The binder, an antibody Fv, covered a largely hydrophobic stretch of β-strands on a bacterial MoaF-related domain-containing protein, along with the adjoining loops and their charged side chains. All structures and outcomes described here were predicted computationally, and binding was never measured.

Target: MHYPMIGKKYLVRFPTMSFILHFISETKLQFIVEKSPDLPSGSSHIVDITIQPLRDEIFLVSWQEASGNTVVHIEDFKNHEMHAFLTMKDLSFVRQTAPLIEQE

Starting Fv: VH: QVHLVQSGAEVKEPGSSVTVSCKASGGTFSRHAFSWVRQAPGQGLEWMGGILPISSTATSAQRFQGRVTFTADESTTTVYMDLSSLRSDDTAVYYCARSARPVSPYFGFFDFSPLDSWGQGTLVTVSS VL: EIVMTQSPATLSLSSGERATLSCRASRSVRKFLAWYQQKPGQAPRLLIYDASKLATGFSARFAGSGSGTEFTLTISSLQSEDSAIYYCQQNIISRPLTFGQGTKVEIK

Modelled complex:
């Protein structure tokens, strides 16, 4: 299976925060904060992920944090957008969509 | 393993203020939330509030709002609790404790527990 | 606010017996429940997290179980060093964190 995002970086901007998604490998994703109400720009964190291909250029990326929060992304490289589905450990739920902007 | 070392015991007059320090060493500091928990003699544990050092975001439990302030100094890896307008029922051992997990950049959420590292406690006695 | 209620208040047993401590939450906390051990004159120590995961430095004689609103801490063969007060604490809502009132375990 070929994953075209590996080794690449993508800017994602939501209304209150933005970050760079760096797909280090098929199992490792690095978040780099661009703007956040809670964290300094440039701070980063690596998470262990699962990538599932859905069809051409569309991928489901998911992980769970040790804190109990669950993240699901639909990375649509065909239409250059991503959908995030965030479930917190207290079961509050957030859905957001943003352009997926490739970086150099 | 982080070690938390608190300032020494204090005896205070009613109406005064106290500052308890808690220095972290041997572990990560800025991305972990710190809680303050007190225990009056013969009583259980009471959460007072806490702070996330990297953002200086502090929260106080409602019964202490207006009387307690939490601060952090990243250069010395130390957190502080300042409690004002002391009265005799503030006599207690005051603990600092660090949350087990660092804040996640993606969520911007931080958790004050579970508390996997605790300071030795600081006895504050408010004389009558 | 989630109220945590522990029972019994005091548990007096002989060395080698099985101790069973109960903790009840006023609302579901799912598996986000911790237990702490506090010996006289000492700070509390994290013993169990996520309802059933044993913290570093504790014997497998300690086991946590339960989910939702009902939780149990079991000490399979009580040792003299296990004399302490045990607190449960919900970890689903951080503002405020809430503890149970404690169960004192003592050896006859």
């Amino acid at each position: 299976m070929h994953y075209p995002m590996i080794g690449k970086k993508y800017l994602v901007r939501f209304p209150t925060m933005s970050f760079i998604l760096h797909f280090i490998s098929e199992t490792k994703l690095q978040f780099i904060v661009e703007k956040s109400p809670d964290l300094p720009s440039g701070s980063s964190h690596i998470v262990d992920i699962t990538i599932q291909p859905l069809r051409d250029e569309i991928f489901l990326v998911s992980w769970q944090e040790a804190s109990g929060n669950t993240v699901v992304h639909i990375e649509d490289f065909k239409n250059h957008e991503m959908h995030a589905f965030l479930t917190m450990k207290d079961l509050s739920f957030v859905r957001q969509t943003a352009p997926l902007i490739e970086q150099e | 393993q982080v070690h938390l070392v608190q300032s020494g015991a204090e005896v205070k007059e009613p109406g005064s203020s106290v500052t308890v320090s808690c220095k972290a060493s041997g572990g990560t500091f800025s991305r972990h939330a710190f809680s303050w928990v007190r225990q009056a003699p013969g009583q259980g544990l009471e959460w007072m509030g806490g702070i996330l050092p990297i953002s200086s975001t502090a929260t106080s439990a409602q019964r202490f709002q207006g009387r307690v302030t939490f601060t952090a100094d990243e250069s010395t890896t130390t957190v502080y609790m300042d409690l004002s307008s002391l009265r005799s029922d503030d006599t207690a051992v005051y603990y600092c404790a660090r949350s087990a997990r660092p804040v996640s950049p993606y969520f911007g959420f931080f958790d004050f527990s579970p508390l996997d590292s605790w300071g030795q406690g600081t006895l504050v006695t408010v004389s009558s | 606010e989630i109220v945590m209620t522990q029972s019994p208040a005091t548990l007096s047993l002989s060395s080698g017996e099985r101790a069973t401590l109960s903790c009840r939450a006023s609302r579901s906390v799912r598996k986000f429940l911790a237990w702490y051990q506090q010996k006289p004159g000492q700070a509390p120590r994290l013993l169990i997290y996520d309802a059933s995961k044993l913290a570093t430095g504790f014997s497998a004689r300690f086991a946590g179980s339960g989910s939702g609103t009902e939780f149990t801490l079991t000490i399979s063969s009580l040792q003299s060093e296990d004399s302490a007060i045990y607190y449960c604490q919900q970890n689903i809502i951080s503002r405020p964190l809430t503890f149970g009132q404690g169960t004192k375990v003592e050896i006859k």

Numbering is sequential along each chain. Each variant was compared with its parent, the best design at that point.

## Variant 1

Light-chain R30Y replaced a CDR-L1 arginine that hydrogen-bonded to the target K89 backbone and lay against target L91. The predicted effect was negative. The variant could not be placed reliably, but tyrosine probably could not reproduce arginine's flexible reach to that backbone.

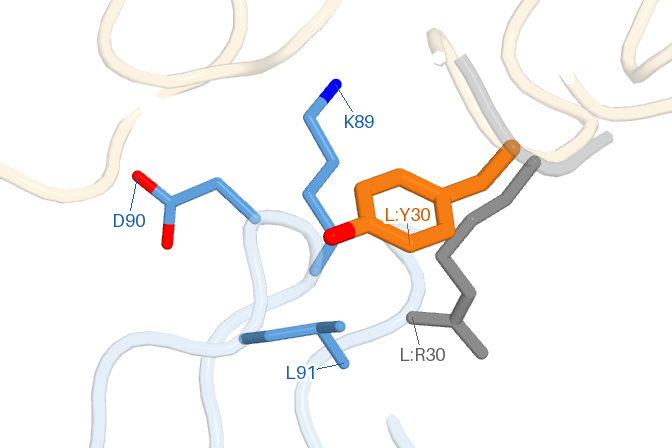
Light-chain R30Y overlaid on the parent pose near target K89, D90 and L91, with the old side chain gray, the new one orange and target residues blue. The close-ups each come from a single predicted structure, whose polar contacts are dashed; the text follows the consensus of the predictions, so the two can differ.

## Variant 2

Light-chain F32D exchanged a ring resting on target K89 for a carboxylate. It was predicted to be damaging. No dependable binding mode emerged; packing against this lysine may matter more here than an opposite charge.

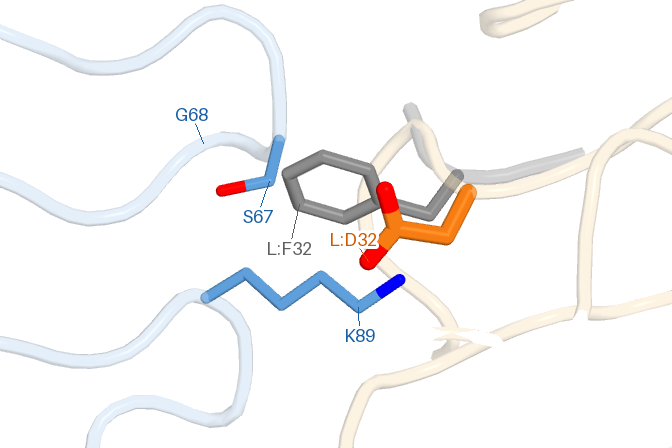
Light-chain F32D overlaid on the parent pose near target S67, G68 and K89.

## Variant 3

Heavy-chain R31K/P105H was combined with light-chain R30K. Heavy-chain R31 had grazed target S43–H45, P105 had rested on target H45, and light-chain R30 had engaged target K89 and L91. The variant was inferior by the score. Its placement was uncertain, and although losing proline could have loosened CDR-H3, no single substitution could be blamed.

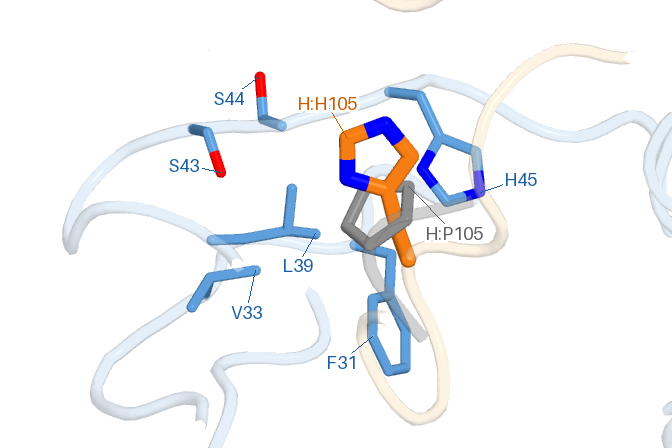
Heavy-chain P105H near target F31, L39 and H45.

## Variant 4

Heavy-chain S104F/F107L altered a serine hydrogen-bonded to target E65 and a ring lying on target L86 and M88. The predicted effect was negative. The geometry was unresolved, but phenylalanine lacks serine's hydroxyl and leucine offers less surface than the ring, so either could have contributed.

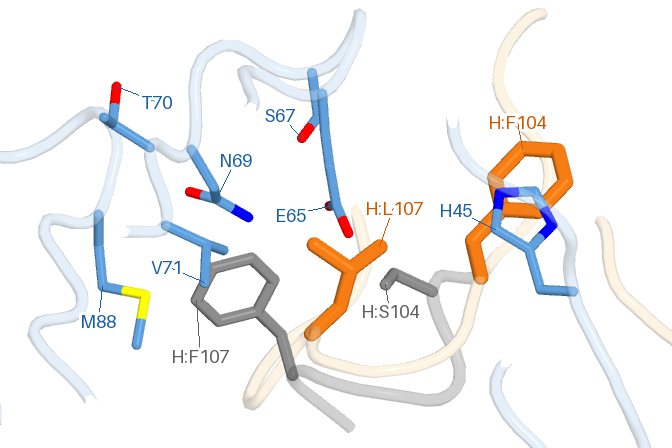
Heavy-chain S104F/F107L overlaid on the parent pose near target E65, V71 and M88.

## Variant 5

Heavy-chain F107Q/G108S replaced the same ring on target L86 and M88, and a glycine that brushed target D38. The pair was predicted to be advantageous and was carried forward. Both new residues only skimmed target D38, but heavy-chain S55 gained a hydrogen bond to its backbone, and the heavy-chain F109 backbone also bonded to it. Better anchoring of this target loop may have outweighed the lost packing.

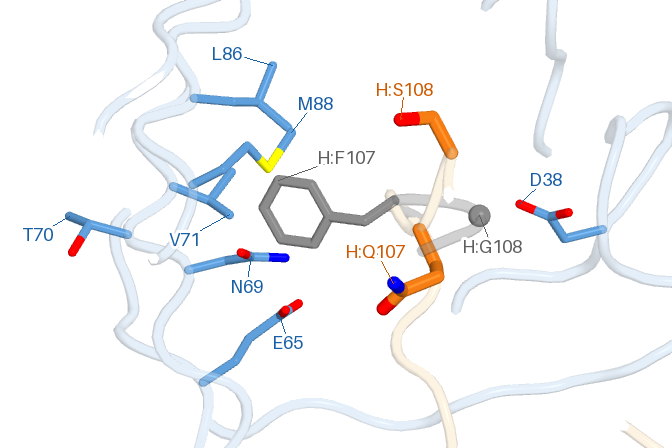
Heavy-chain F107Q/G108S near target D38, L86 and M88.

## Variant 6

Heavy-chain S55Y/R101F/Y106T changed three hydrogen-bonding residues. S55 and R101 had bonded to the backbones of target D38 and A66, respectively, while Y106 had bonded to target H73 and nestled among target F19, F31, W63, V71 and L86. The predicted effect was strongly negative. No credible complex was obtained; emptying the aromatic pocket was a plausible cause, though not an isolated one.

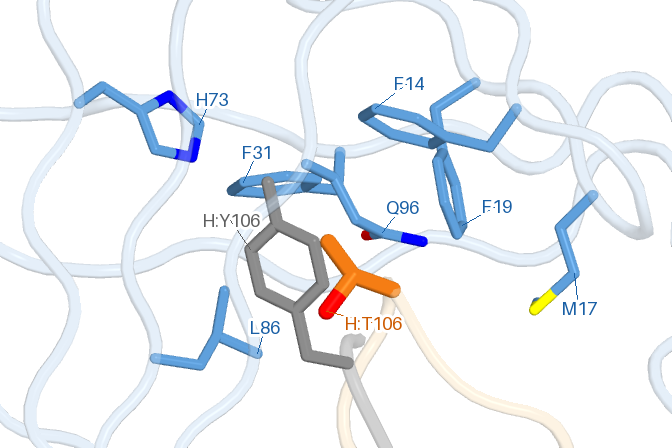
Heavy-chain Y106T near target F19, F31, H73 and L86.

## Variant 7

Heavy-chain Y106F kept the pocket-filling ring but removed the hydroxyl that bonded to target H73. It was predicted to be damaging. The Fv was no longer positioned with confidence, suggesting that this mostly hydrophobic pocket also needed a polar partner for its histidine.

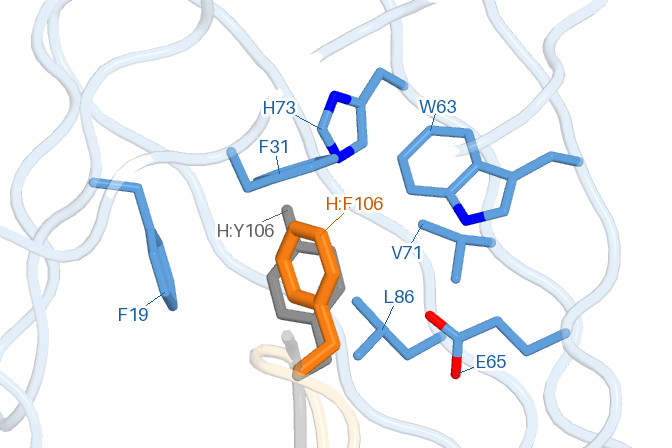
Heavy-chain Y106F near target F19, W63 and H73.

## Variant 8

Heavy-chain P105W/F109Y/D111H replaced a proline against target F31 and H45, a phenylalanine whose backbone bonded to target D38, and an aspartate salt-bridged to target K89. The variant was far inferior by the score. Its contacts could not be assigned, but crowding by tryptophan or loss of the charge pair could have been responsible.

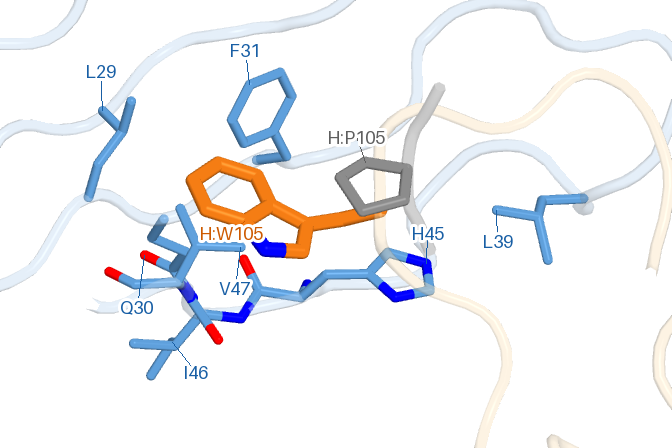
Heavy-chain P105W overlaid on the parent pose near target F31, L39 and H45.

## Variant 9

Heavy-chain F109P and light-chain R30F altered residues hydrogen-bonded to target D38 and the target K89 backbone, respectively. Together they were predicted to be severely damaging. No reliable arrangement was found. Proline has no backbone NH and phenylalanine no side-chain donor, so both bonds may have been lost.

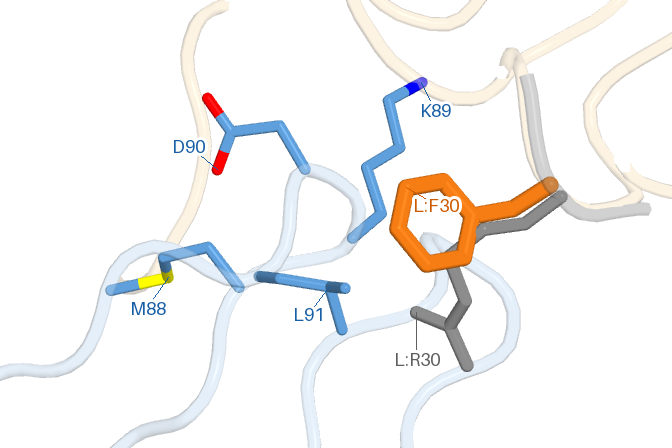
Light-chain R30F overlaid on the parent pose near target K89, D90 and L91.

## Variant 10

Heavy-chain R31S shortened a CDR-H1 arginine that, in this parent, hydrogen-bonded to target H45 and the target S44 backbone. It was predicted to be tolerated, with no clear gain, and the parent was kept. Serine made no persistent contact, while heavy-chain Y106 picked up target M17. The arginine's bonds apparently added little overall.

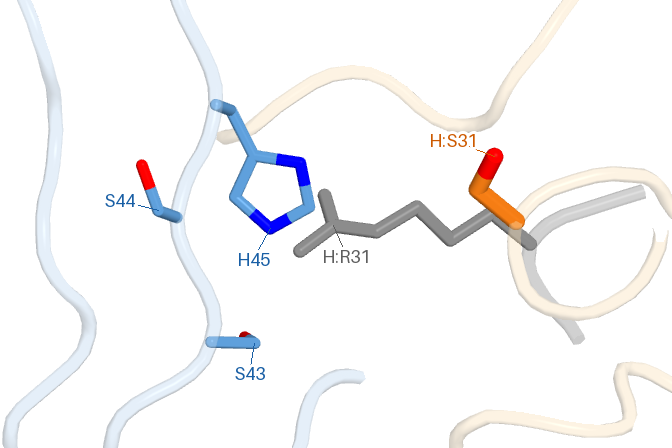
Heavy-chain R31S near target S43, S44 and H45.

## Variant 11

Heavy-chain R101W replaced an arginine that lay against target A66 and bonded to its backbone. The variant was superior by the score and became the parent. Tryptophan gave up the hydrogen bond but covered target A66 and S67, whose small side chains probably left room for a flat ring.

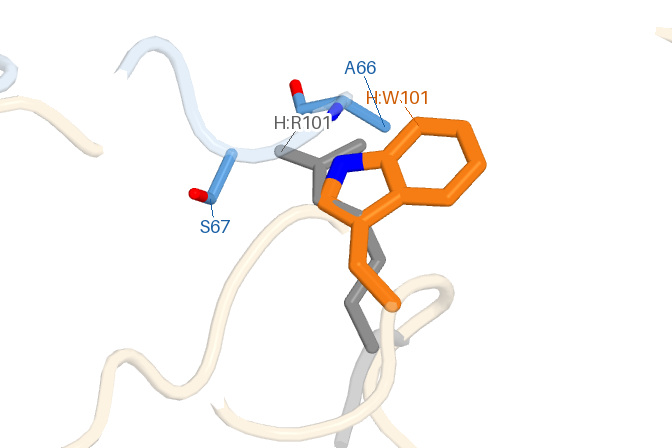
Heavy-chain R101W near target A66 and S67.

## Variant 12

Heavy-chain S108G restored the original glycine where serine lightly touched target D38. The predicted effect was strongly negative. The complex became uncertain, which so slight a contact did not explain. Serine may have restrained the shape of CDR-H3, and probably contributed to the gain in variant 5.

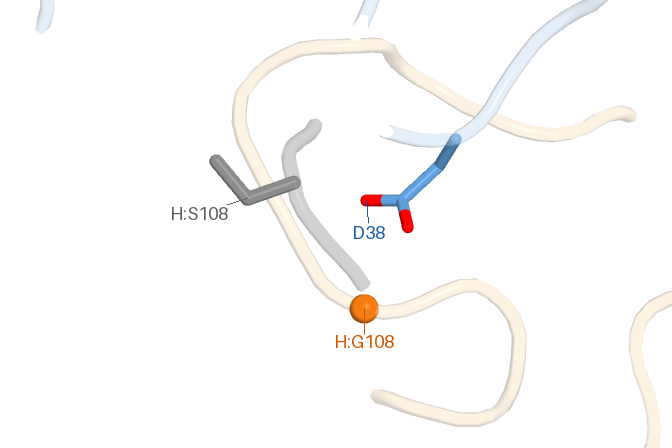
Heavy-chain S108G overlaid on the parent pose near target D38.

## Variant 13

Heavy-chain F109L replaced a residue by then in only marginal contact with target D38. The predicted effect was neutral, and the substitution was not retained. Leucine hydrogen-bonded to target D38 through its backbone, suggesting that the ring was dispensable.

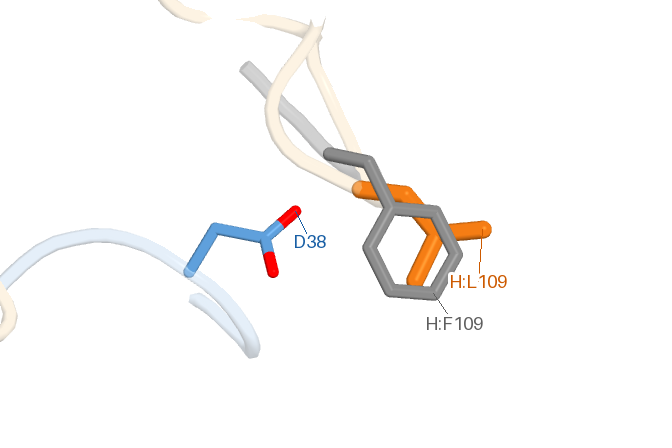
Heavy-chain F109L near target D38.

## Variant 14

Light-chain R30S shortened the arginine that reached the target K89 backbone and target L91. It was predicted to be highly damaging. No trustworthy placement resulted. Serine was presumably too short for either contact; together with variant 1, this pointed to a preference for arginine's length and donor groups.

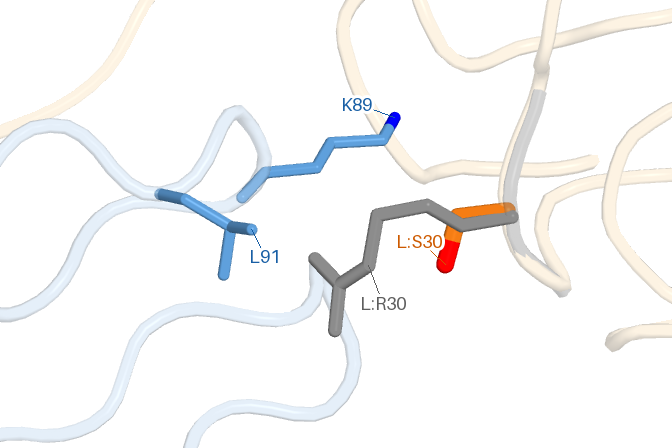
Light-chain R30S overlaid on the parent pose near target K89 and L91.

## Variant 15

Heavy-chain Y106V/D111L put aliphatic residues in place of the pocket tyrosine bonded to target H73 and the aspartate paired with target K89. By the score, the variant was far inferior. Its interface was undefined, but valine probably underfilled the pocket, and leucine cannot form a salt bridge. The two effects were not separated.

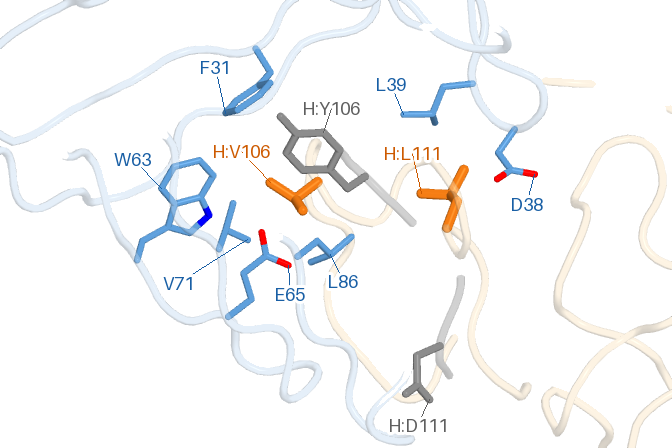
Heavy-chain Y106V/D111L near target F31, W63, V71 and L86.

## Variant 16

Heavy-chain S99D/Q107F was combined with light-chain N91D. Heavy-chain S99 had lacked a stable target contact, Q107 had brushed target D38 and N69, and the light-chain N91 backbone had bonded to target K89. The predicted effect was positive, and all three were carried forward.

The restored heavy-chain F107 lay against target E65, N69, V71, L86 and M88, and heavy-chain Y106 added target M17. Heavy-chain D99 still had no stable contact, and light-chain D91 kept the backbone bond. Renewed hydrophobic packing may have helped, as may extra negative charge near target K89, but neither was tested alone.

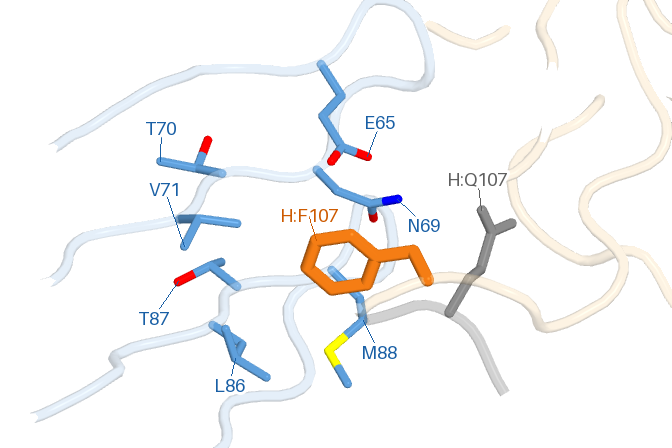
Heavy-chain Q107F near target E65, N69, V71, L86 and M88.

## Variant 17

Heavy-chain W101Y exchanged the indole on target A66 and S67 for a phenol. It was predicted to be advantageous and was retained. Tyrosine touched the same two residues, so the contacts did not explain the gain; the smaller ring may have fitted more comfortably.

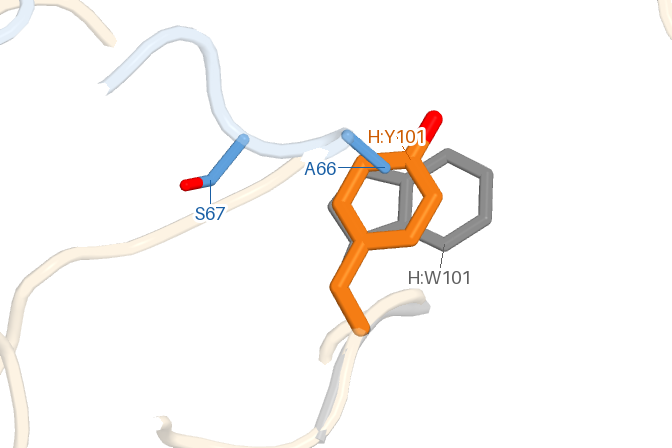
Heavy-chain W101Y near target A66 and S67.

## Variant 18

Light-chain F32W enlarged the ring lying on target G68 and K89. The variant was inferior by the score, and the parent was kept. Tryptophan preserved both contacts and added a hydrogen bond to the target K89 backbone, while light-chain D91 gained a salt bridge to that lysine. However, heavy-chain D111 lost its hydrogen bond to target N69, and the heavy-chain F112 backbone lost its bond to target K89. The bulkier ring may have rearranged this network at the heavy chain's expense.

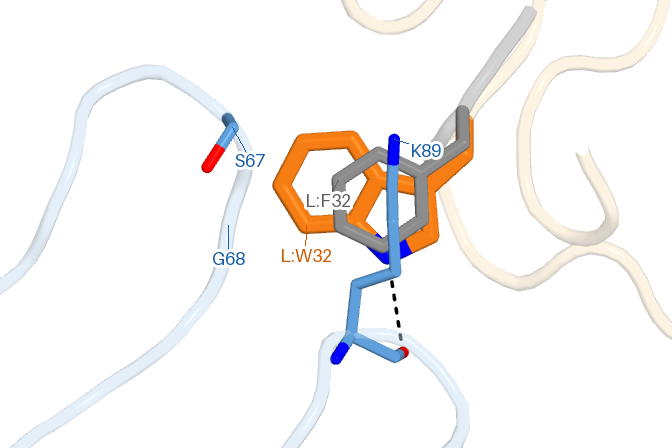
Light-chain F32W near target S67, G68 and K89.

## Final design and target preferences

Variant 17 was the best design, far superior to the start by the score and with a confidently predicted interface. It carried heavy-chain S99D/R101Y/G108S and light-chain N91D.

Final Fv: VH: QVHLVQSGAEVKEPGSSVTVSCKASGGTFSRHAFSWVRQAPGQGLEWMGGILPISSTATSAQRFQGRVTFTADESTTTVYMDLSSLRSDDTAVYYCARDAYPVSPYFSFFDFSPLDSWGQGTLVTVSS VL: EIVMTQSPATLSLSSGERATLSCRASRSVRKFLAWYQQKPGQAPRLLIYDASKLATGFSARFAGSGSGTEFTLTISSLQSEDSAIYYCQQDIISRPLTFGQGTKVEIK

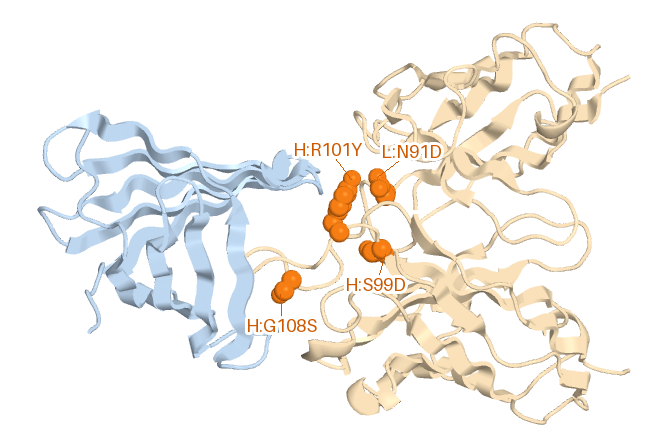
The final complex, with the target pale blue, the binder pale orange and side chains that differ from the start as orange spheres.

The predictions favored an interface centered on CDR-H3, with heavy-chain Y106 filling the hydrophobic pocket and bonding to target H73, and heavy-chain F107 covering target V71, L86 and M88. They also favored an aromatic residue at heavy-chain 101, tyrosine above tryptophan, and serine over glycine at heavy-chain 108, beside target D38. A second anchor surrounded target K89, where light-chain R30 and F32 were preferred to every replacement tried. Keeping heavy-chain S104 as a hydrogen-bond donor, P105 for compact packing and D111 for its salt bridge also appeared favorable, although these were changed only in combinations.

Heavy-chain positions 31 and 109 tolerated serine and leucine, respectively. The predictions argued against removing the pocket tyrosine's hydroxyl, returning glycine to heavy-chain 108, or disturbing the network around target K89, even with a substitution that added contacts of its own.